Side-chain swaps on a small binder for a bacterial transglycosylase

Today's target is a transglycosylase from Oceanobacillus, possibly just one domain of it.

Target sequence: MQVTCNDCFCEFETELKKKVLKNQIHKYYFTCPDCQHEYVSYYTDAKMRRDIKRNMKKRKQHGQAKTIEESRRLLAEIKMNDKLLNKDKDALKKRMQEETLT

Starting binder sequence: SYSIEETEKMMAIVQEHIEYLEGEGVDDIDFEFTEAEIRANVSNPELAKEGIELFRRRVAELRQ

Predicted starting complex, target first:
């Protein structure tokens, strides 16, 4: 798919790239081929990846729930976990952008 | 062409679902589940369709 660069306004075809960093951190990003601006989507650490997987299992279980009570309970857990994961993703992204990695 | 921000969000959803399947195995593929999640979180319907097609391509690569 084509996106428009925010910096140079070129249109380019892109896919998300993954780079493995130190301390078990994964970086997900893409780069404008014209101006070389790097658009970081998110970072994960090992704990976050375990939490993401666990929450994905709950979302699949929610789709298979057999009672309304089970469905409501699973949805509440999923929403709480989504809030915690978003908070963790925001904090890690902020930390990584403030730090210079070599 | 699409905005960086919306495309970034869509690709993140697809990436998380792919990584889940890499860990759990391709027998856990549920296209209806993943497609519903893309549509729920991607407001532009053309971009959501592209995300669904991207996911299907990535799954085909896992099966090879």

Every structure and every effect I describe is the output of computer prediction, not of a measurement, and real binding may turn out differently.

The first mutant carries two swaps in the binder's first helix, A12Y and H17L, and its predicted affinity is lower than that of the starting design, so the start remains the working design. Both new side chains keep the old partners: Y12 still sits against the target's Y42, and L17 against its M56. The neighbours change, though. The binder's E16 trades its salt bridge with the target's K89 for a hydrogen bond to Y42, and Y20 loses K60. Tyrosine is far bulkier than alanine and may be disturbing that neighbourhood, but with two swaps made together we can't assign the blame.

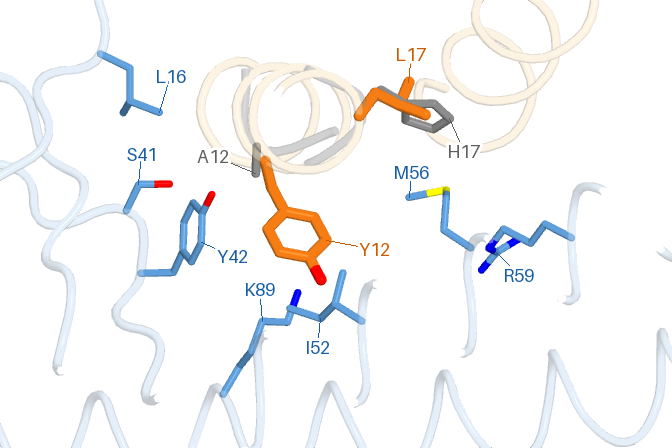
A12Y and H17L in close-up, with the old side chains in gray, the new ones in orange and target residues including Y42, M56 and K89 in blue. Here and below, any dashes link polar atoms that lie close in one sampled model; only those that persist from model to model count as bonds in the text.

Next come I4A, near the start of helix 1, and G23Y, near its end. This mutant is predicted to bind worse, and it is set aside. I4 lies against the target's V3, F30 and Y39, a largely greasy patch. A4 still touches all three, and its backbone picks up hydrogen bonds to T4 and N6, while Y23 gains contact with K53. A likely reason for the drop is that alanine offers much less hydrophobic surface than isoleucine, though G23Y could also contribute.

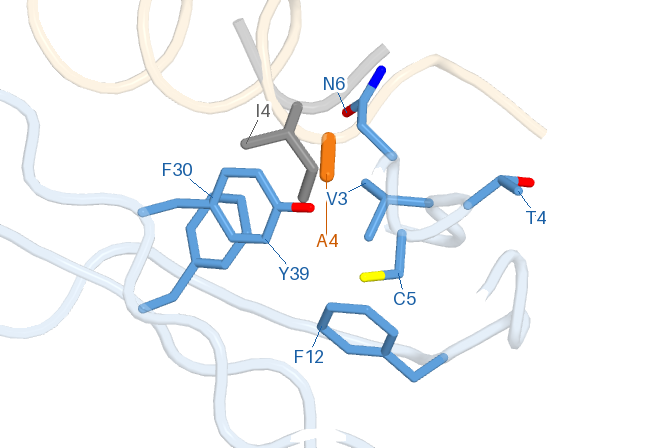
The I4A swap, with target residues including V3, F30 and Y39.

Now a single swap in helix 3, E50F. Predicted affinity is about the same, so the working design stays as it is. E50 rests against the target's M1, and so does F50. An aromatic ring should suit a methionine better than a charged group does, yet in the same model the binder's M11 lets go of M1, T14 and E15. Perhaps the one change offsets the other.

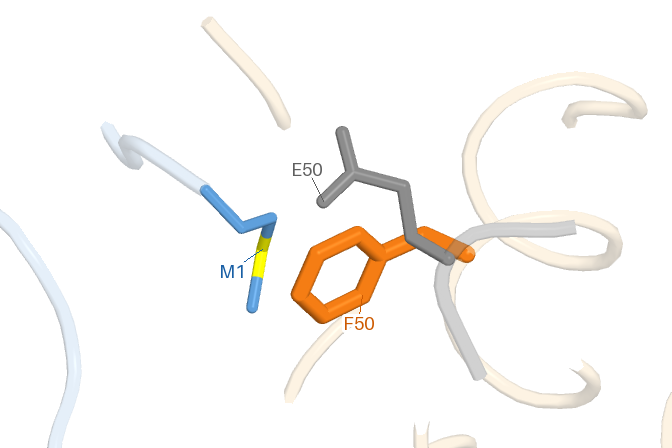
The E50F swap beside the target's M1.

Back to the middle of helix 1 for A12G, which leaves predicted affinity essentially unchanged and is not carried forward. A12's small methyl group touches the target's Y42. Glycine has no side chain to do that, but its backbone now hydrogen-bonds to S41. So little side chain is lost here that a small effect is unsurprising.

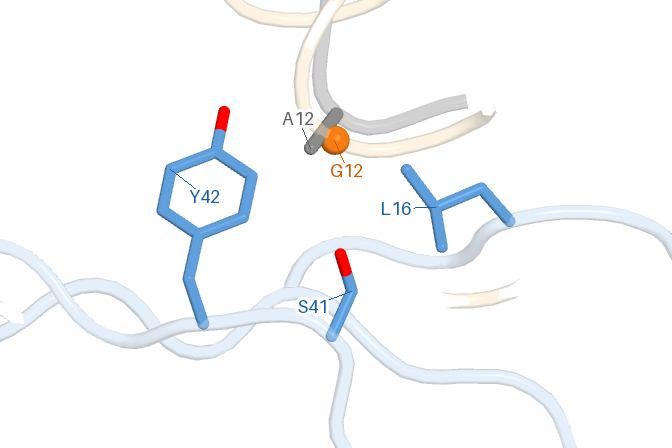
The A12G swap, with the target's L16, S41 and Y42.

The next mutant pairs S1L, in the loop at the binder's very start, with E8D in helix 1. It is predicted to bind worse than the working design, which is kept. S1 hydrogen-bonds to the target's T4 and touches Q2, V3 and E11; L1 keeps only Q2 and E11. D8 holds on to F30 and S41 and adds a hydrogen bond to S41. Leucine's side chain cannot hydrogen-bond at all, which may be part of the cost, but the two swaps are not separated.

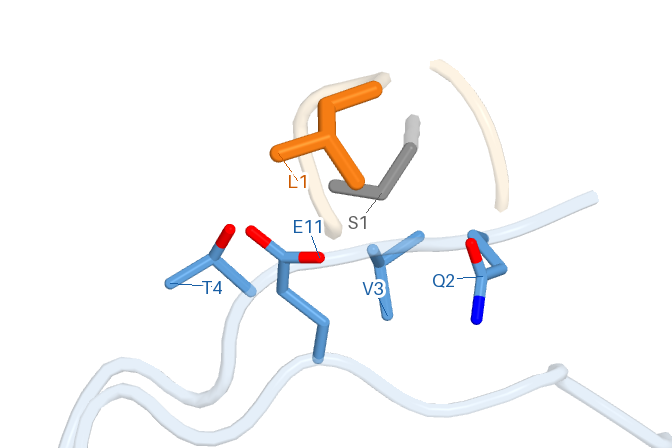
The S1L swap, with the target's Q2, V3, T4 and E11.

Two tryptophans now, side by side in helix 1: E19W and Y20W. Predicted affinity drops sharply, and the mutant is dropped with it. W19 actually gains neighbours, keeping Y28 and adding Y42, T44, R49 and I52. W20, however, touches only M56, where Y20 also reached the target's lysines K53, K57 and K60. The binder's E24 loses its salt bridges to K53 and K57 as well. That lost charge pairing may matter, and the mutant is a reminder that a residue can gain contacts while the whole design is predicted to get worse.

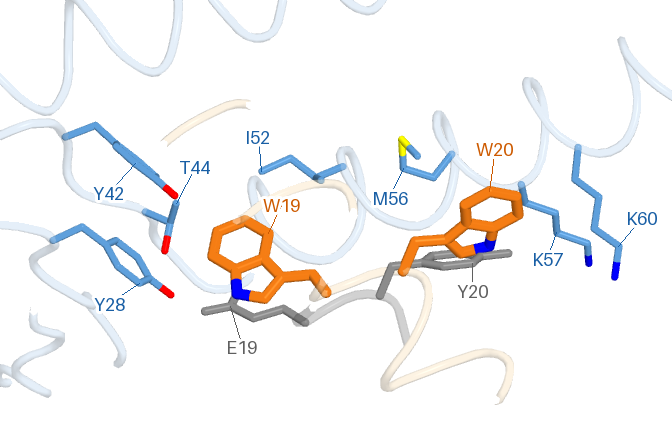
E19W and Y20W, with target residues including Y28, Y42, M56 and K57.

The next swap is a gentle one, E16D, again in helix 1. The prediction barely moves, and the working design stands. E16 packs against the target's I52 and forms a salt bridge with K89. D16 keeps I52 but loses the bridge, plausibly because aspartate is one carbon shorter. It does keep its negative charge on a side of the binder that faces lysines, which may be why little is lost.

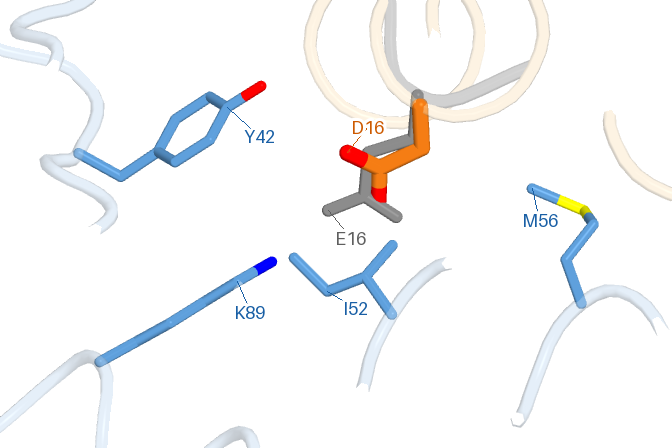
The E16D swap, with the target's Y42, I52, M56 and K89.

M11R, also in helix 1, is predicted to bind worse, and here a single swap carries the whole effect. M11 nestles among the target's M1, T14, E15 and L16. R11 makes hydrogen bonds to T14, both to its backbone and to its side chain, and touches L16 and F30, but it gives up M1 and E15. My inference is that a flexible, greasy methionine suits this spot better than a charged arginine, and that the new hydrogen bonds don't make up the difference. M11 stays.

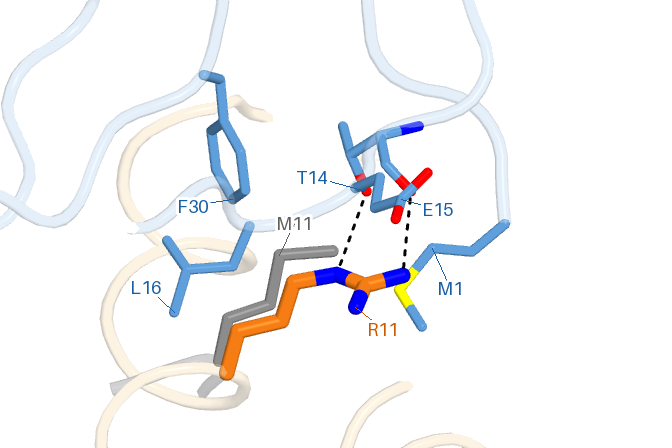
The M11R swap, with the target's M1, T14, E15, L16 and F30.

Then E8N in helix 1 together with F33R in helix 2. Predicted affinity is about level with the working design, which is retained. N8 keeps E8's contacts with F30 and S41, and its backbone now hydrogen-bonds to S41. F33 touches the target's M56, R59 and K60; R33 keeps only R59, a residue of its own charge. One might expect that to hurt, yet D28, in the binder's loop, gains a salt bridge with K60. Gains and losses may be cancelling, and the pair doesn't tell us which swap does what.

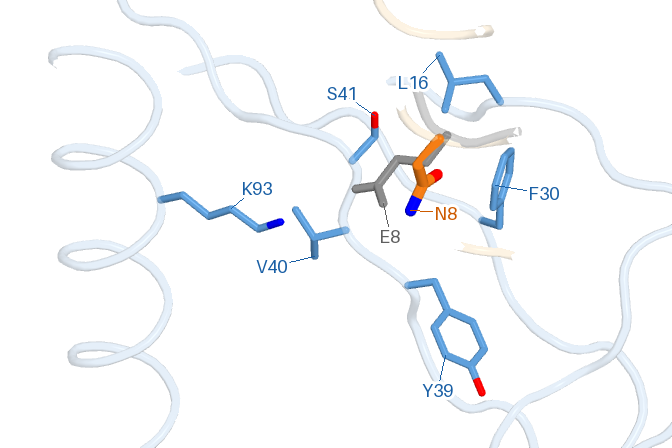
The E8N swap, with target residues including F30, Y39, V40 and S41.

Same position, different chemistry: E8L alone. This one is predicted to bind better, and it becomes the working design, so from here on the binder has L8. E8 placed a charged side chain against F30 and S41. L8 covers F30, Y39, V40 and S41, and its backbone hydrogen-bonds to S41. The simplest reading is that this strand surface is mostly greasy and aromatic, and that leucine matches it where glutamate's charge did not. Nearby, M11 now reaches F30 too, and E16 touches Y42.

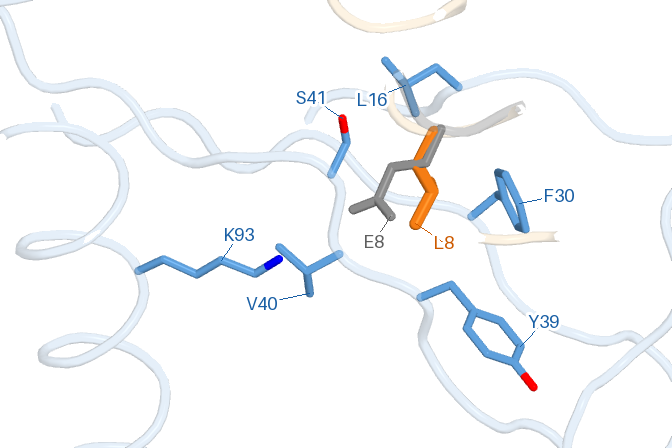
The E8L swap, with target residues including F30, Y39, V40 and S41.

On that new background come E24K, at the end of helix 1, and D30Q, in the loop that follows. The mutant is predicted to bind far worse, and L8 without these swaps remains the design to beat. E24 holds salt bridges to the target's K53 and K57. K24 holds neither and ends up near K60, positive facing positive. D30 was only grazing K60, and Q30 has no lasting contact. Contacts far from the swaps change as well: S1 loses its hydrogen bond to T4, and E50 pairs with K60. Reversing the charge at 24 is the likelier culprit, given what each residue was doing, but the pair was never split.

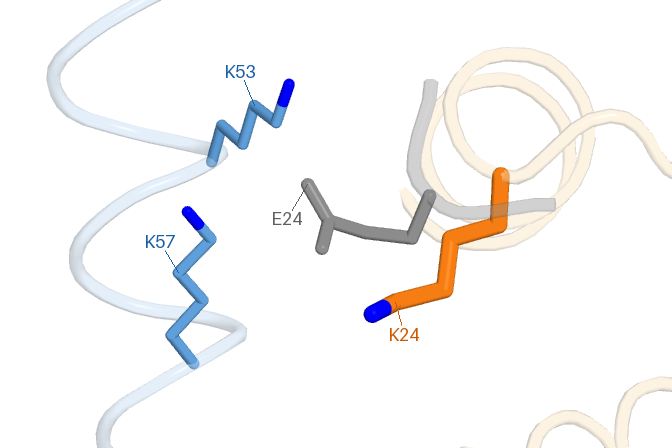
The E24K swap, with the target's K53 and K57.

Next, Y2E in the opening loop and E16N in helix 1. Predicted affinity decreases, and neither swap is kept. Y2 packs on the target's M1 and shares backbone hydrogen bonds with Q2 and T4; E2 has no lasting contact at all. N16 keeps I52 and hydrogen-bonds to Y42, but, being neutral, it cannot form the salt bridge to K89. Around them, S1 loses T4 and I4 loses V3. The loosened opening segment may account for much of the drop, though N16 could share in it.

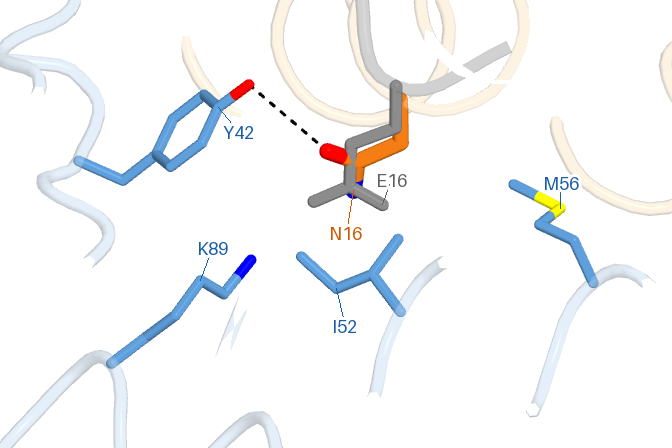
The E16N swap, with the target's Y42, I52, M56 and K89.

Position 16 again, this time alone: E16Y. It is predicted to bind worse, so E16 stays. Y16 still packs on I52 but loses both Y42 and the salt bridge with K89. Compare the aspartate we saw earlier, which lost that bridge too without a predicted penalty. Aspartate kept the negative charge and tyrosine doesn't, so the charge itself may be what counts here.

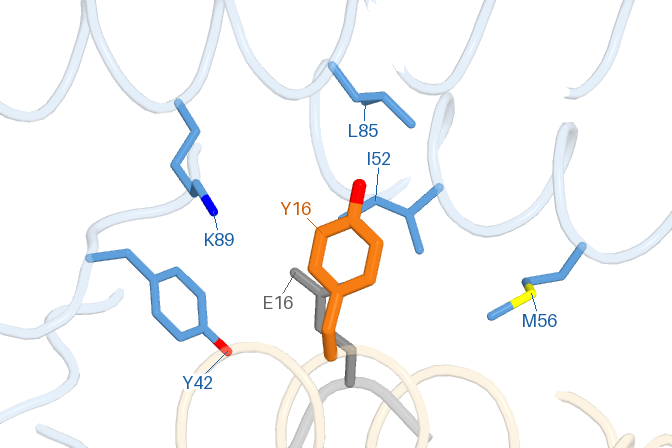
The E16Y swap, with target residues including Y42, I52 and K89.

A12G returns, now alongside L8. Once more there is no real change in predicted affinity, and A12 is kept. G12 only grazes L16, S41 and Y42, and E16 loses its touch on Y42. As before, a single methyl group seems to be worth little at this point.

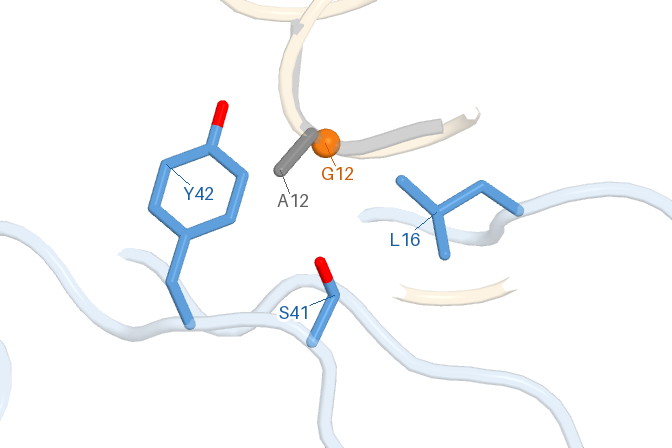
The A12G swap, with the target's L16, S41 and Y42.

Now L8V in helix 1 with E50N in helix 3. The model expects weaker binding, and the working design holds. V8 keeps F30, S41 and the backbone hydrogen bond to S41, but no longer reaches Y39 or V40. N50 merely brushes M1. Valine is shorter than leucine and covers less of the greasy strand, which may explain the loss, with the usual caveat that E50N came along.

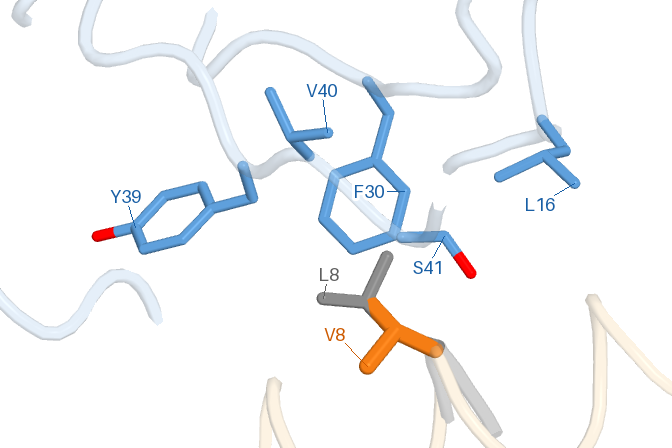
The L8V swap, with the target's L16, F30, Y39, V40 and S41.

Next, H17N in helix 1 and F31H at the start of helix 2. Predicted affinity increases, and both swaps join L8 in the working design. Yet N17 packs on the target's M56 just as H17 did, and residue 31 has no lasting contact before or after. Around them, D28 and I29 now pack on K60, while Y20 lets go of it. The contacts don't really explain this gain, and we can't say which swap brings it.

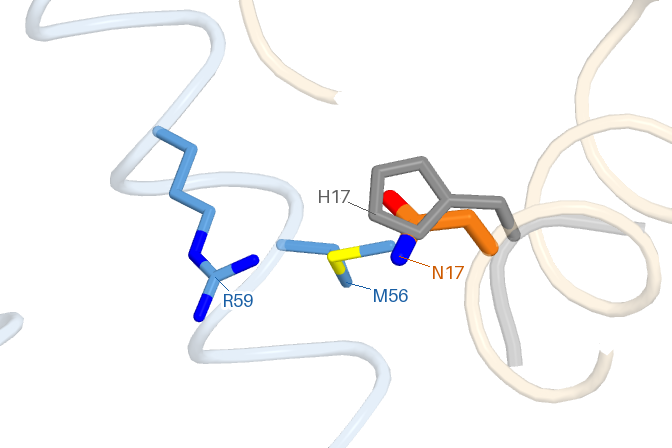
The H17N swap, with the target's M56 and R59.

And A12G once more, on this newest background. Predicted affinity is again about the same, and A12 remains. Glycine gives up the packing on Y42 and only skims L16, S41 and Y42, the same picture as with L8 alone.

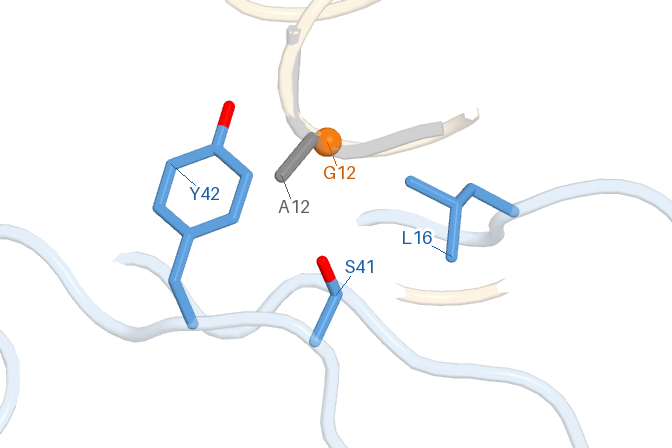
The A12G swap, with the target's L16, S41 and Y42.

That was the last mutant, so the best design is the starting binder with E8L, H17N and F31H, and its predicted affinity is far higher than the start's.

Best binder sequence: SYSIEETLKMMAIVQENIEYLEGEGVDDIDHEFTEAEIRANVSNPELAKEGIELFRRRVAELRQ

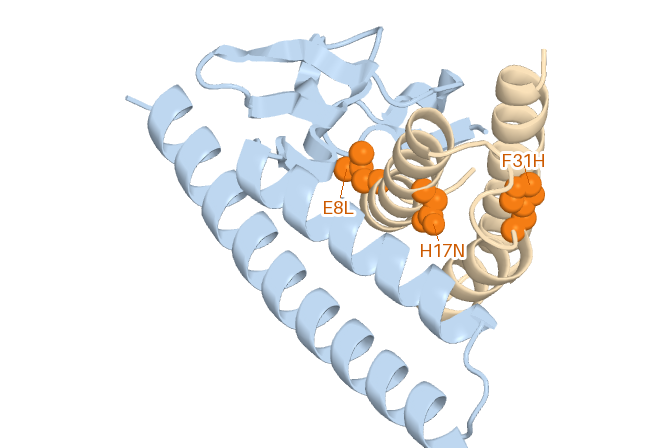
The whole complex, with the target in pale blue, the binder in pale orange and the side chains that differ from the start as orange spheres.

So what does this target want from a binder? The predictions favor a greasy strip along helix 1, lying on the target's strands. Position 8 is the clearest case: leucine is preferred to glutamate against F30, Y39 and V40, and valine looks too short, though it was tried only together with E50N. Position 11 favors methionine over arginine. Position 4 probably wants something as large as isoleucine, with the doubt that I4A came with G23Y.

At the binder's first residues, the favored arrangement is S1 hydrogen-bonding to T4 and Y2 resting on M1 while its backbone pairs with Q2 and T4. Mutants that disturbed either residue fared worse, always with a second swap present.

Further along, the target offers lysines and an arginine, and the predictions favor acids facing them. E24 sits between K53 and K57, E16 faces K89, D28 meets K60 and E37 meets R59. At 16 an aspartate is tolerated, whereas tyrosine is not. At 24 a lysine looks like a choice to avoid, though that evidence includes D30Q. Replacing E19 and Y20 together with tryptophans also looks costly, however many contacts the first one makes.

Some positions ask for less. Position 12 accepts alanine or glycine equally, while tyrosine is doubtful there. Position 50 accepts glutamate or phenylalanine beside M1. Asparagine at 17 with histidine at 31 is favored as a pair, for reasons the contacts don't show. In short, the predictions favor grease on the strands, negative charge toward the lysines, and caution with bulk in between.